User: How can a nanobody grip a mostly helical surface where acidic side chains, which favor water, lie beside alanines and a tryptophan? The target is an Hpt domain-containing protein from Pseudomonadota.

Target: MTREVIALFRTDAVLRLDAIGEAIRSDDAQALSWASHALVGAAGNVGAVAMQSVGMALETHAKTGVVPVNATQQLERLRGYWEKTRAVLDNWL

Starting binder: QVQLQESGGGLVQAGGSLRLSCAVSGITVSTSIMYWYRQAPGKQRELVAIILRSGITFYADSAKGRFTISRDNTKNTVYLQMDNLKPEDTAVYYCNAKLGSSSYWGQGTQVTVSS

Predicted starting complex, target first:
């Protein structure tokens, strides 16, 4: 895994987390599904398995056409996993 | 009172480009989630692109790398730039706005891509 991939993920992860937050605040399941899908892809590129797992659960629920009642809690989990992942990746840079 | 009017469709050869416009009145595009959908004859309407209020965008896999959604807040207009068009892109294209629980649709504009 190159430094370039890690640097791109750090920027991309922030954008994807913010998009998930906006989709939740807007009660927009379709936007949530697409934003979650993008996060899952980005997390997979750097092996961030915990982020990937929570993102997949959000995407799966959003595909049913509703924003899950626990979506804000799940976003808080994603942000926490992001902080842990960022700390690990920063040690590799 | 809310109106969405698409324009910019037409006939184009494969490999060509078109820019669709969605002129919006009655609501503000910068405070709405804006979408482009398309519907080919005999097929279900499908989502093509989203632009969030924050300006973050998403695309269907079939559109990635070829289509770009954007907006001009001063003209209250949303655009869909379509490059490298393929016959499979032939459809009626609709813009759609979501504001809170309300959803508003345009009448659509025809895009026809010849081989």
């Amino acid at each position: 895994m190159t430094r370039e991939v890690i640097a791109l993920f750090r920027t991309d992860a922030v954008l994807r987390l913010d998009a998930i937050g906006e989709a939740i605040r807007s009660d927009d399941a379709q936007a949530l599904s697409w934003a979650s899908h993008a996060l899952v892809g980005a997390a997979g590129n750097v092996g961030a398995v915990a982020m990937q797992s929570v993102g997949m659960a959000l995407e799966t629920h959003a595909k049913t056409g509703v924003v899950p009642v626990n979506a804000t809690q799940q976003l808080e989990r994603l942000r926490g996993y992001w902080e842990k992942t960022r700390a690990v990746l920063d040690n590799w840079l | 009172q809310v109106q969405l009017q698409e324009s910019g469709g037409g006939l184009v050869q494969a490999g060509g480009s078109l820019r669709l416009s969605c002129a919006v009145s009655g609501i503000t595009v910068s405070t709405s989630i804006m979408y482009w959908y398309r519907q080919a004859p005999g097929k279900q309407r499908e989502l093509v692109a989203i632009i969030l209020r924050s300006g973050i965008t998403f695309y269907a896999d079939s559109a990635k790398g070829r289509f770009t959604i954007s907006r001009d807040n001063t003209k209250n207009t949303v655009y869909l730039q379509m490059d490298n068009l393929k016959p499979e892109d032939t459809a009626v294209y609709y813009c759609n706005a979501k504001l809170g629980s309300s959803s508003y649709w345009g009448q659509g504009t025809q895009v026809t891509v010849s081989s």

Expert: It must suit both polar and nonpolar patches. Every structure and binding effect here is computed, not measured. Each step alters the template, the best binder so far.

User: Identify the impact of leucine in place of Arg53, in CDR2, which hydrogen-bonds to target Ser26 and, by its backbone, Glu22.

Expert: Predicted binding strength is about the same, so the template stays. Leucine keeps the backbone bond and rests against Glu22, suggesting that arginine's side chain is dispensable.

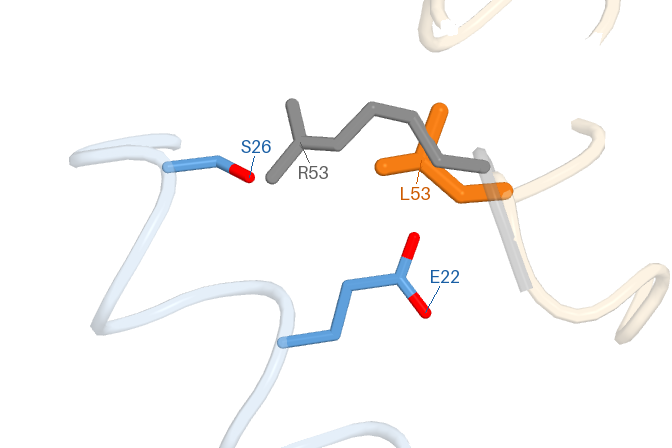
Leucine (orange) in place of Arg53 (gray), with target Glu22 and Ser26 (blue). Throughout, dashed lines are the polar contacts of just the one model drawn; the text goes by what most predictions agree on, which may be fewer bonds.

User: How does serine in place of Lys98, a CDR3 residue lying against target Asp28, affect recognition?

Expert: Predicted recognition improves, and this becomes the template. Serine hydrogen-bonds to Asp28, while binder Tyr35 and Arg53 settle against target Gln30 and Glu22, respectively. Any of these contacts may contribute.

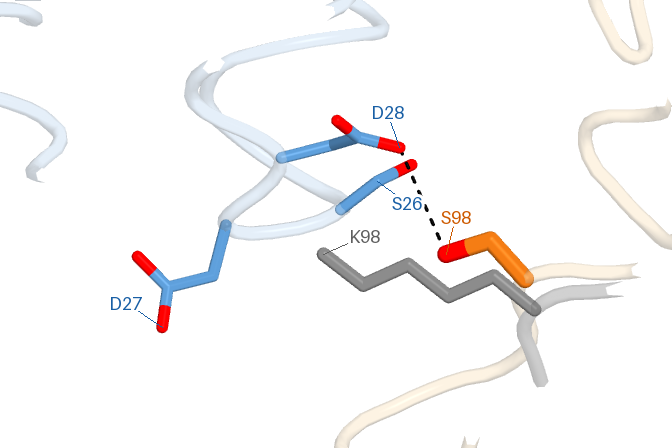
Serine in place of Lys98, with target Ser26, Asp27 and Asp28.

User: Assume aspartate in place of Tyr35, in CDR1, which hydrogen-bonds to target Asp28 and touches Gln30. Is binding predicted to drop?

Expert: Yes, it is predicted to drop sharply, so tyrosine stays. No reliable binding arrangement emerges; repulsion from Asp28 is a plausible cause.

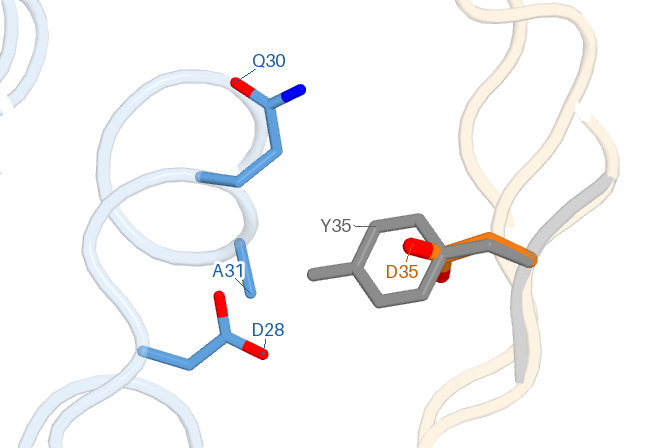
Aspartate in place of Tyr35, overlaid on the earlier pose, with target Asp28 and Gln30.

User: Is weaker binding expected with valine in place of Phe58, in CDR2, which contacts target Arg16, Ala19, Trp34, Ala35 and Ala38?

Expert: Yes, much weaker binding is predicted, and the change is dropped. The binder cannot be placed with confidence. Valine is probably too small to span this patch.

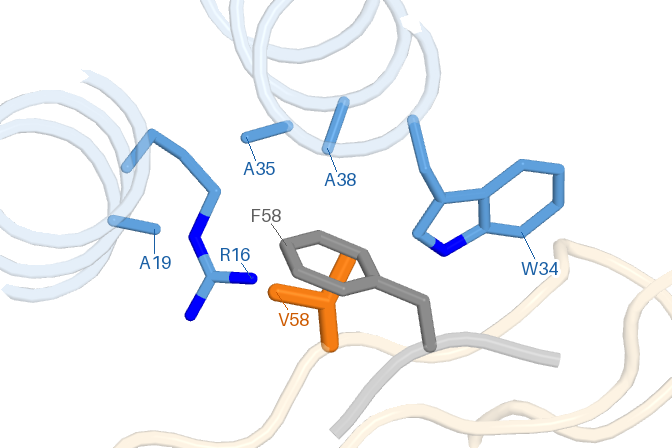
Valine in place of Phe58, with target Arg16, Ala19 and Trp34.

User: Identify the impact of glycine in place of Ser54, in CDR2, whose backbone and side chain both hydrogen-bond to target Glu22.

Expert: Predicted binding strength falls greatly, so serine stays. The binder's position becomes uncertain, perhaps because glycine removes the hydroxyl and loosens the loop.

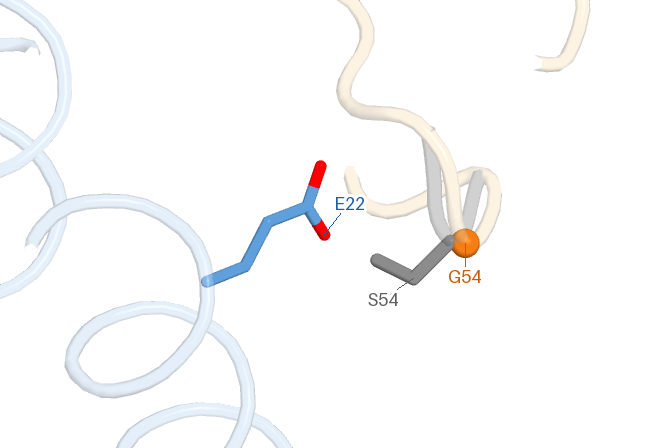
Glycine in place of Ser54, overlaid on the earlier pose, with target Glu22.

User: I wonder how recognition responds to arginine in place of Ser98, which hydrogen-bonds to target Asp28.

Expert: Predicted recognition suffers, and the template stands. Arginine forms a salt bridge with target Asp28 and bonds to the backbone of Ser26 and Asp27, which does not explain a decline. Binder Tyr35 loses contact with target Gln30, so the bulk may disturb nearby packing.

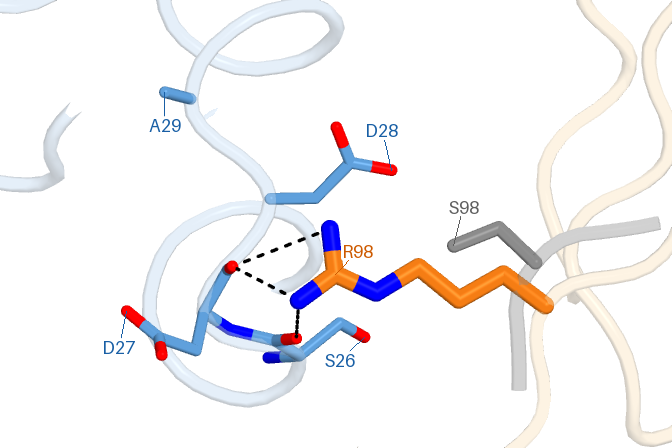
Arginine in place of Ser98, with target Ser26, Asp27 and Asp28.

User: Assume methionine in place of Leu52 and tyrosine in place of Phe58. In CDR2, the leucine touches target Ala19 and Glu22, and the phenylalanine covers the Trp34 patch. Is binding predicted to drop?

Expert: Yes, a steep drop is predicted, and neither is kept. No dependable model of the complex results. Either the flexible methionine or the added hydroxyl could fit poorly.

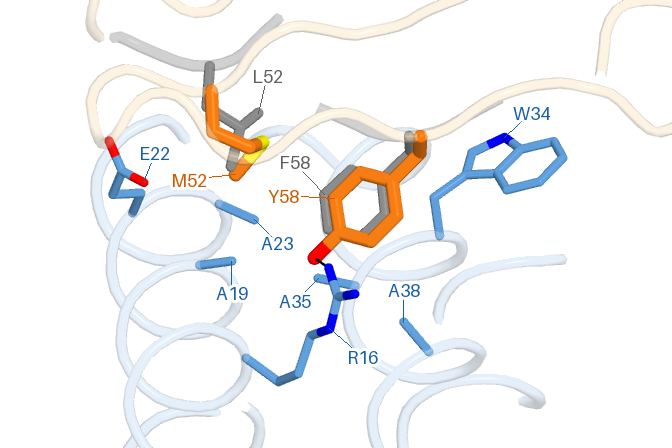
Methionine in place of Leu52 and tyrosine in place of Phe58, with target Ala19, Glu22 and Trp34.

User: Is weaker binding expected with lysine in place of Tyr35, which meets target Asp28 and Gln30?

Expert: No, better binding is predicted, and lysine enters the template. It makes a salt bridge with Asp28 and a hydrogen bond to Gln30. Charge complementarity would explain both this gain and the loss with aspartate.

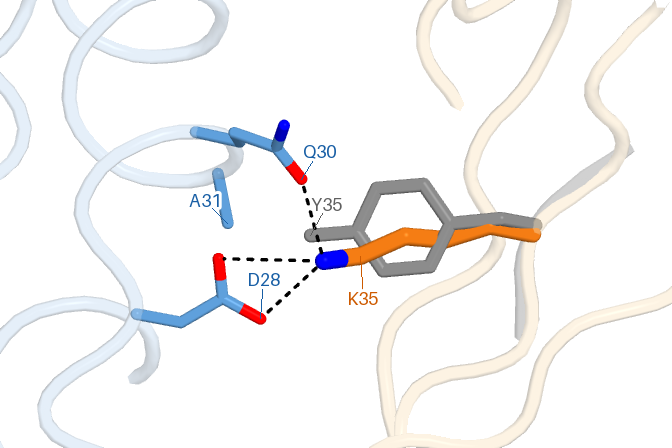
Lysine in place of Tyr35, with target Asp28 and Gln30.

User: Identify the impact of proline in place of Arg53, which now adds a salt bridge to its backbone bond with target Glu22, bonds to Ser26 and sits near the like-charged Arg25.

Expert: Computed binding strength is essentially unaffected, so arginine stays. Proline only grazes Glu22. New contacts may compensate: binder Ile33 meets target Ser26 and Ala31, and binder Ser98 bonds to target Asp28.

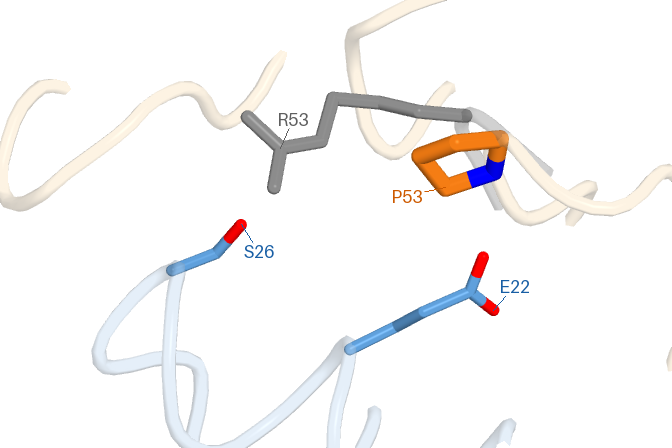
Proline in place of Arg53, with target Glu22 and Ser26.

User: What happens to recognition with isoleucine in place of both Leu52, which touches target Ala19 and Glu22, and Ser54, which bonds to Glu22?

Expert: Predicted recognition suffers badly, and both are discarded. Ile52 keeps leucine's contacts, but Ile54 leans on target Asp18 instead of bonding to Glu22. Binder Arg53 and Ile56 also lose contacts. The missing serine bonds are a likely cause, though neither change is tested alone.

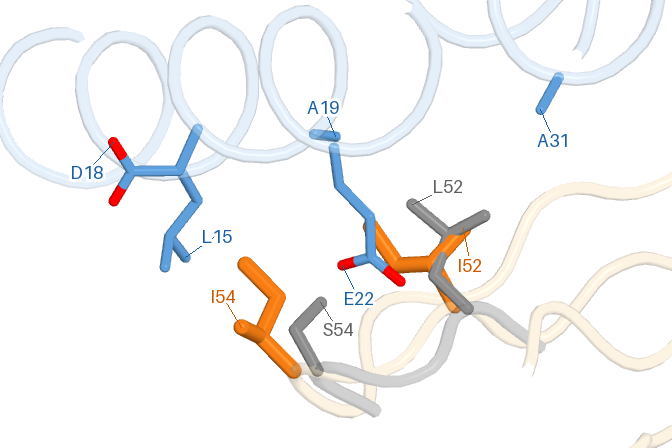
Isoleucine in place of Leu52 and Ser54, with target Asp18, Ala19 and Glu22.

User: Assume asparagine in place of Ile33, a CDR1 residue resting on target Asp28. Is binding predicted to drop?

Expert: No, it is predicted to rise, giving a new template. Asparagine hydrogen-bonds to target Ser26 and Asp28, while binder Arg53 releases Ser26. An amide probably suits these polar neighbors better than a hydrocarbon.

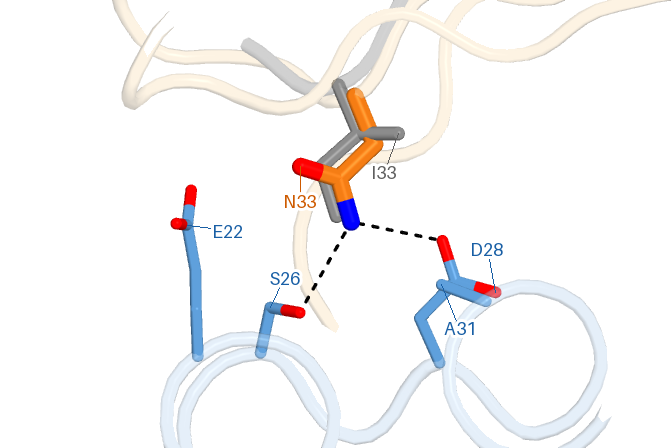
Asparagine in place of Ile33, with target Ser26 and Asp28.

User: Is weaker binding expected with isoleucine in place of Leu52, beside target Ala19 and Glu22, and leucine in place of Phe58, now on target Arg16, Ala19, Trp34 and Ala35?

Expert: Yes, weaker binding is predicted, so the template holds. Ile52 retains its neighbors, but Leu58 reaches only Trp34 and Ala35, and binder Arg53 and Ser54 lose their hydrogen bonds to Glu22. Together the changes may shift CDR2.

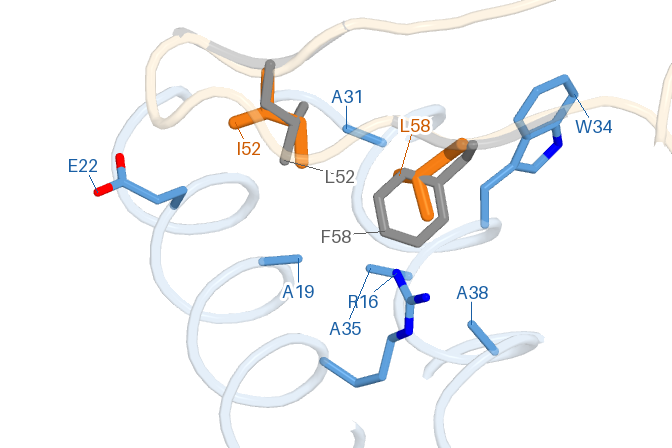
Isoleucine in place of Leu52 and leucine in place of Phe58, with target Ala19, Glu22 and Trp34.

User: Identify the impact of leucine in place of Ile56, which contacts target Leu15 and Ala19 from CDR2, plus serine in place of Gly100, which skims target Ser26 and Asp27 from CDR3.

Expert: Predicted binding strength decreases greatly, and neither is kept. Leu56 touches Leu15 alone, and Ser100 just brushes Ser26. Lost packing on Ala19 or reduced CDR3 flexibility could be responsible.

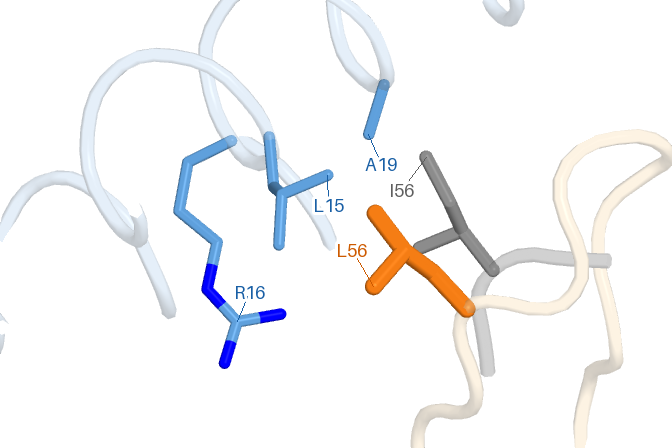
Leucine in place of Ile56, with target Leu15 and Ala19.

User: Help me understand recognition with leucine in place of Tyr59, in CDR2, and lysine in place of Ser98. These now scarcely reach target Trp34 and Asp28, respectively.

Expert: Predicted recognition improves, and both join the template. Leu59 remains peripheral, while Lys98 lies against Asp28 and bonds to target Asp27's backbone. Serine beat lysine earlier, so either the new residues at binder positions 33 and 35 alter that preference, or Leu59 helps in a way the contacts do not reveal.

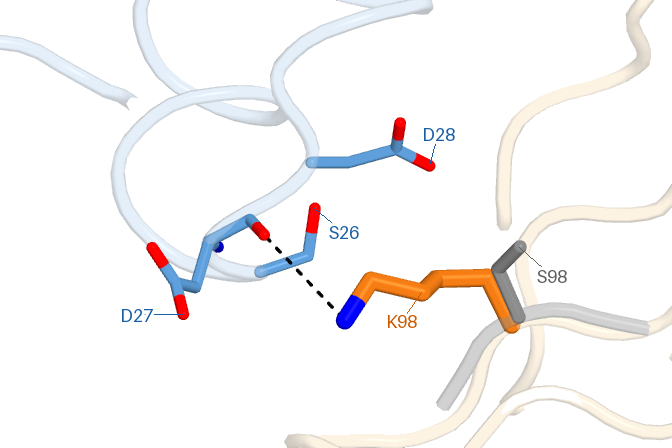
Lysine in place of Ser98, with target Asp27 and Asp28.

User: Assume aspartate in place of Ser54, the hydrogen-bond partner of target Glu22. Is binding predicted to drop?

Expert: Yes, it is predicted to plunge, so serine remains. Aspartate puts a negative charge beside Glu22 and probably repels it. Binder Arg53 gains a salt bridge there but loses its backbone bond.

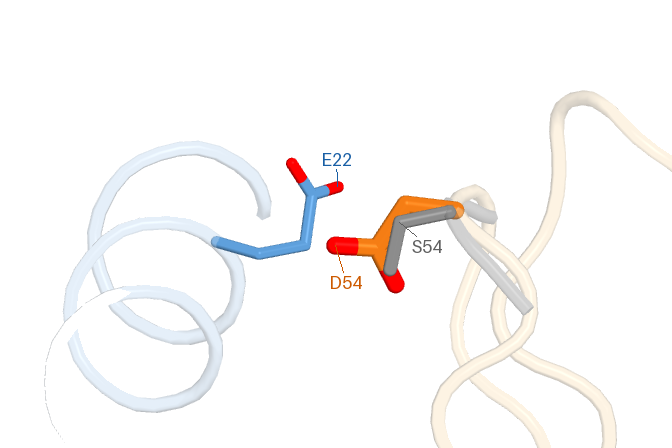
Aspartate in place of Ser54, with target Glu22.

User: Is weaker binding expected with tryptophan in place of both Ile56, on target Leu15 and Ala19, and Leu59, at the fringe of target Trp34?

Expert: Yes, far weaker binding is predicted, and both are dropped. The tryptophans keep the same neighbors, and binder Ile50 gains target Gln30, but binder Phe58 loses target Arg16. Crowding is possible, though the contacts hardly explain so large a loss.

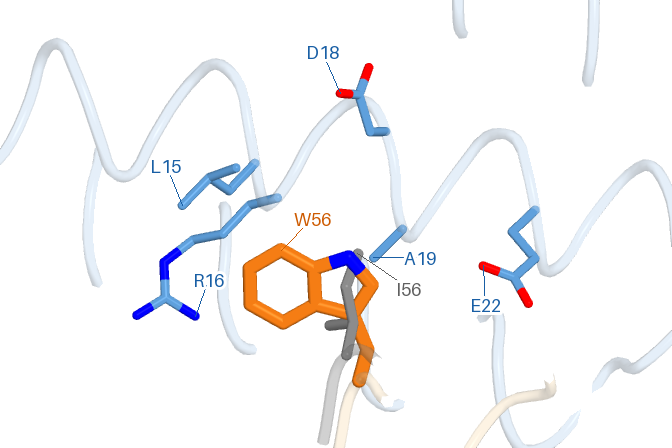
Tryptophan in place of Ile56, with target Leu15 and Ala19.

User: Which design is best overall?

Expert: The one carrying Asn33, Lys35 and Leu59, with Lys98 restored. It is predicted to bind far better than the start, with a confidently modelled interface.

Final binder: QVQLQESGGGLVQAGGSLRLSCAVSGITVSTSNMKWYRQAPGKQRELVAIILRSGITFLADSAKGRFTISRDNTKNTVYLQMDNLKPEDTAVYYCNAKLGSSSYWGQGTQVTVSS

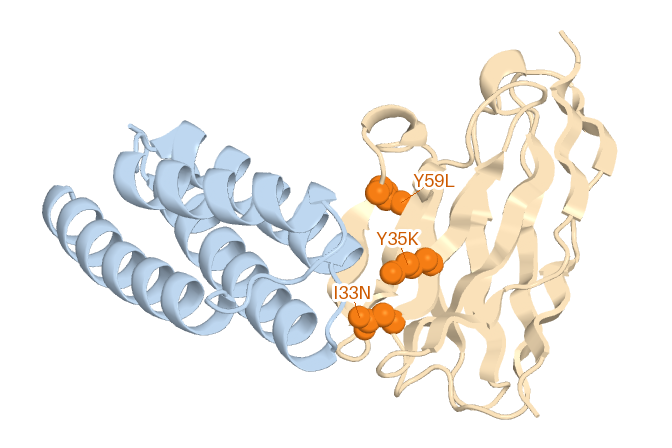
The final complex, with the target pale blue, the binder pale orange and side chains that differ from the start as orange spheres.

User: What does this target want from a binder?

Expert: The predictions favor polar partners for target Asp28: an amide at binder position 33 and a positive charge at 35. In CDR2, they favor Ser54 bonding to target Glu22 and Phe58 spanning the patch around target Trp34. Nonpolar Leu52 and Ile56 seem worth keeping against target Ala19, although they are changed only in pairs. Binder position 53 tolerates leucine or proline, while the preference at 98 may depend on its neighbors.

The predictions argue against aspartate at 35 or 54, losing the hydroxyl at 54, shrinking the side chain at 58 and, in the setting tried, arginine at 98.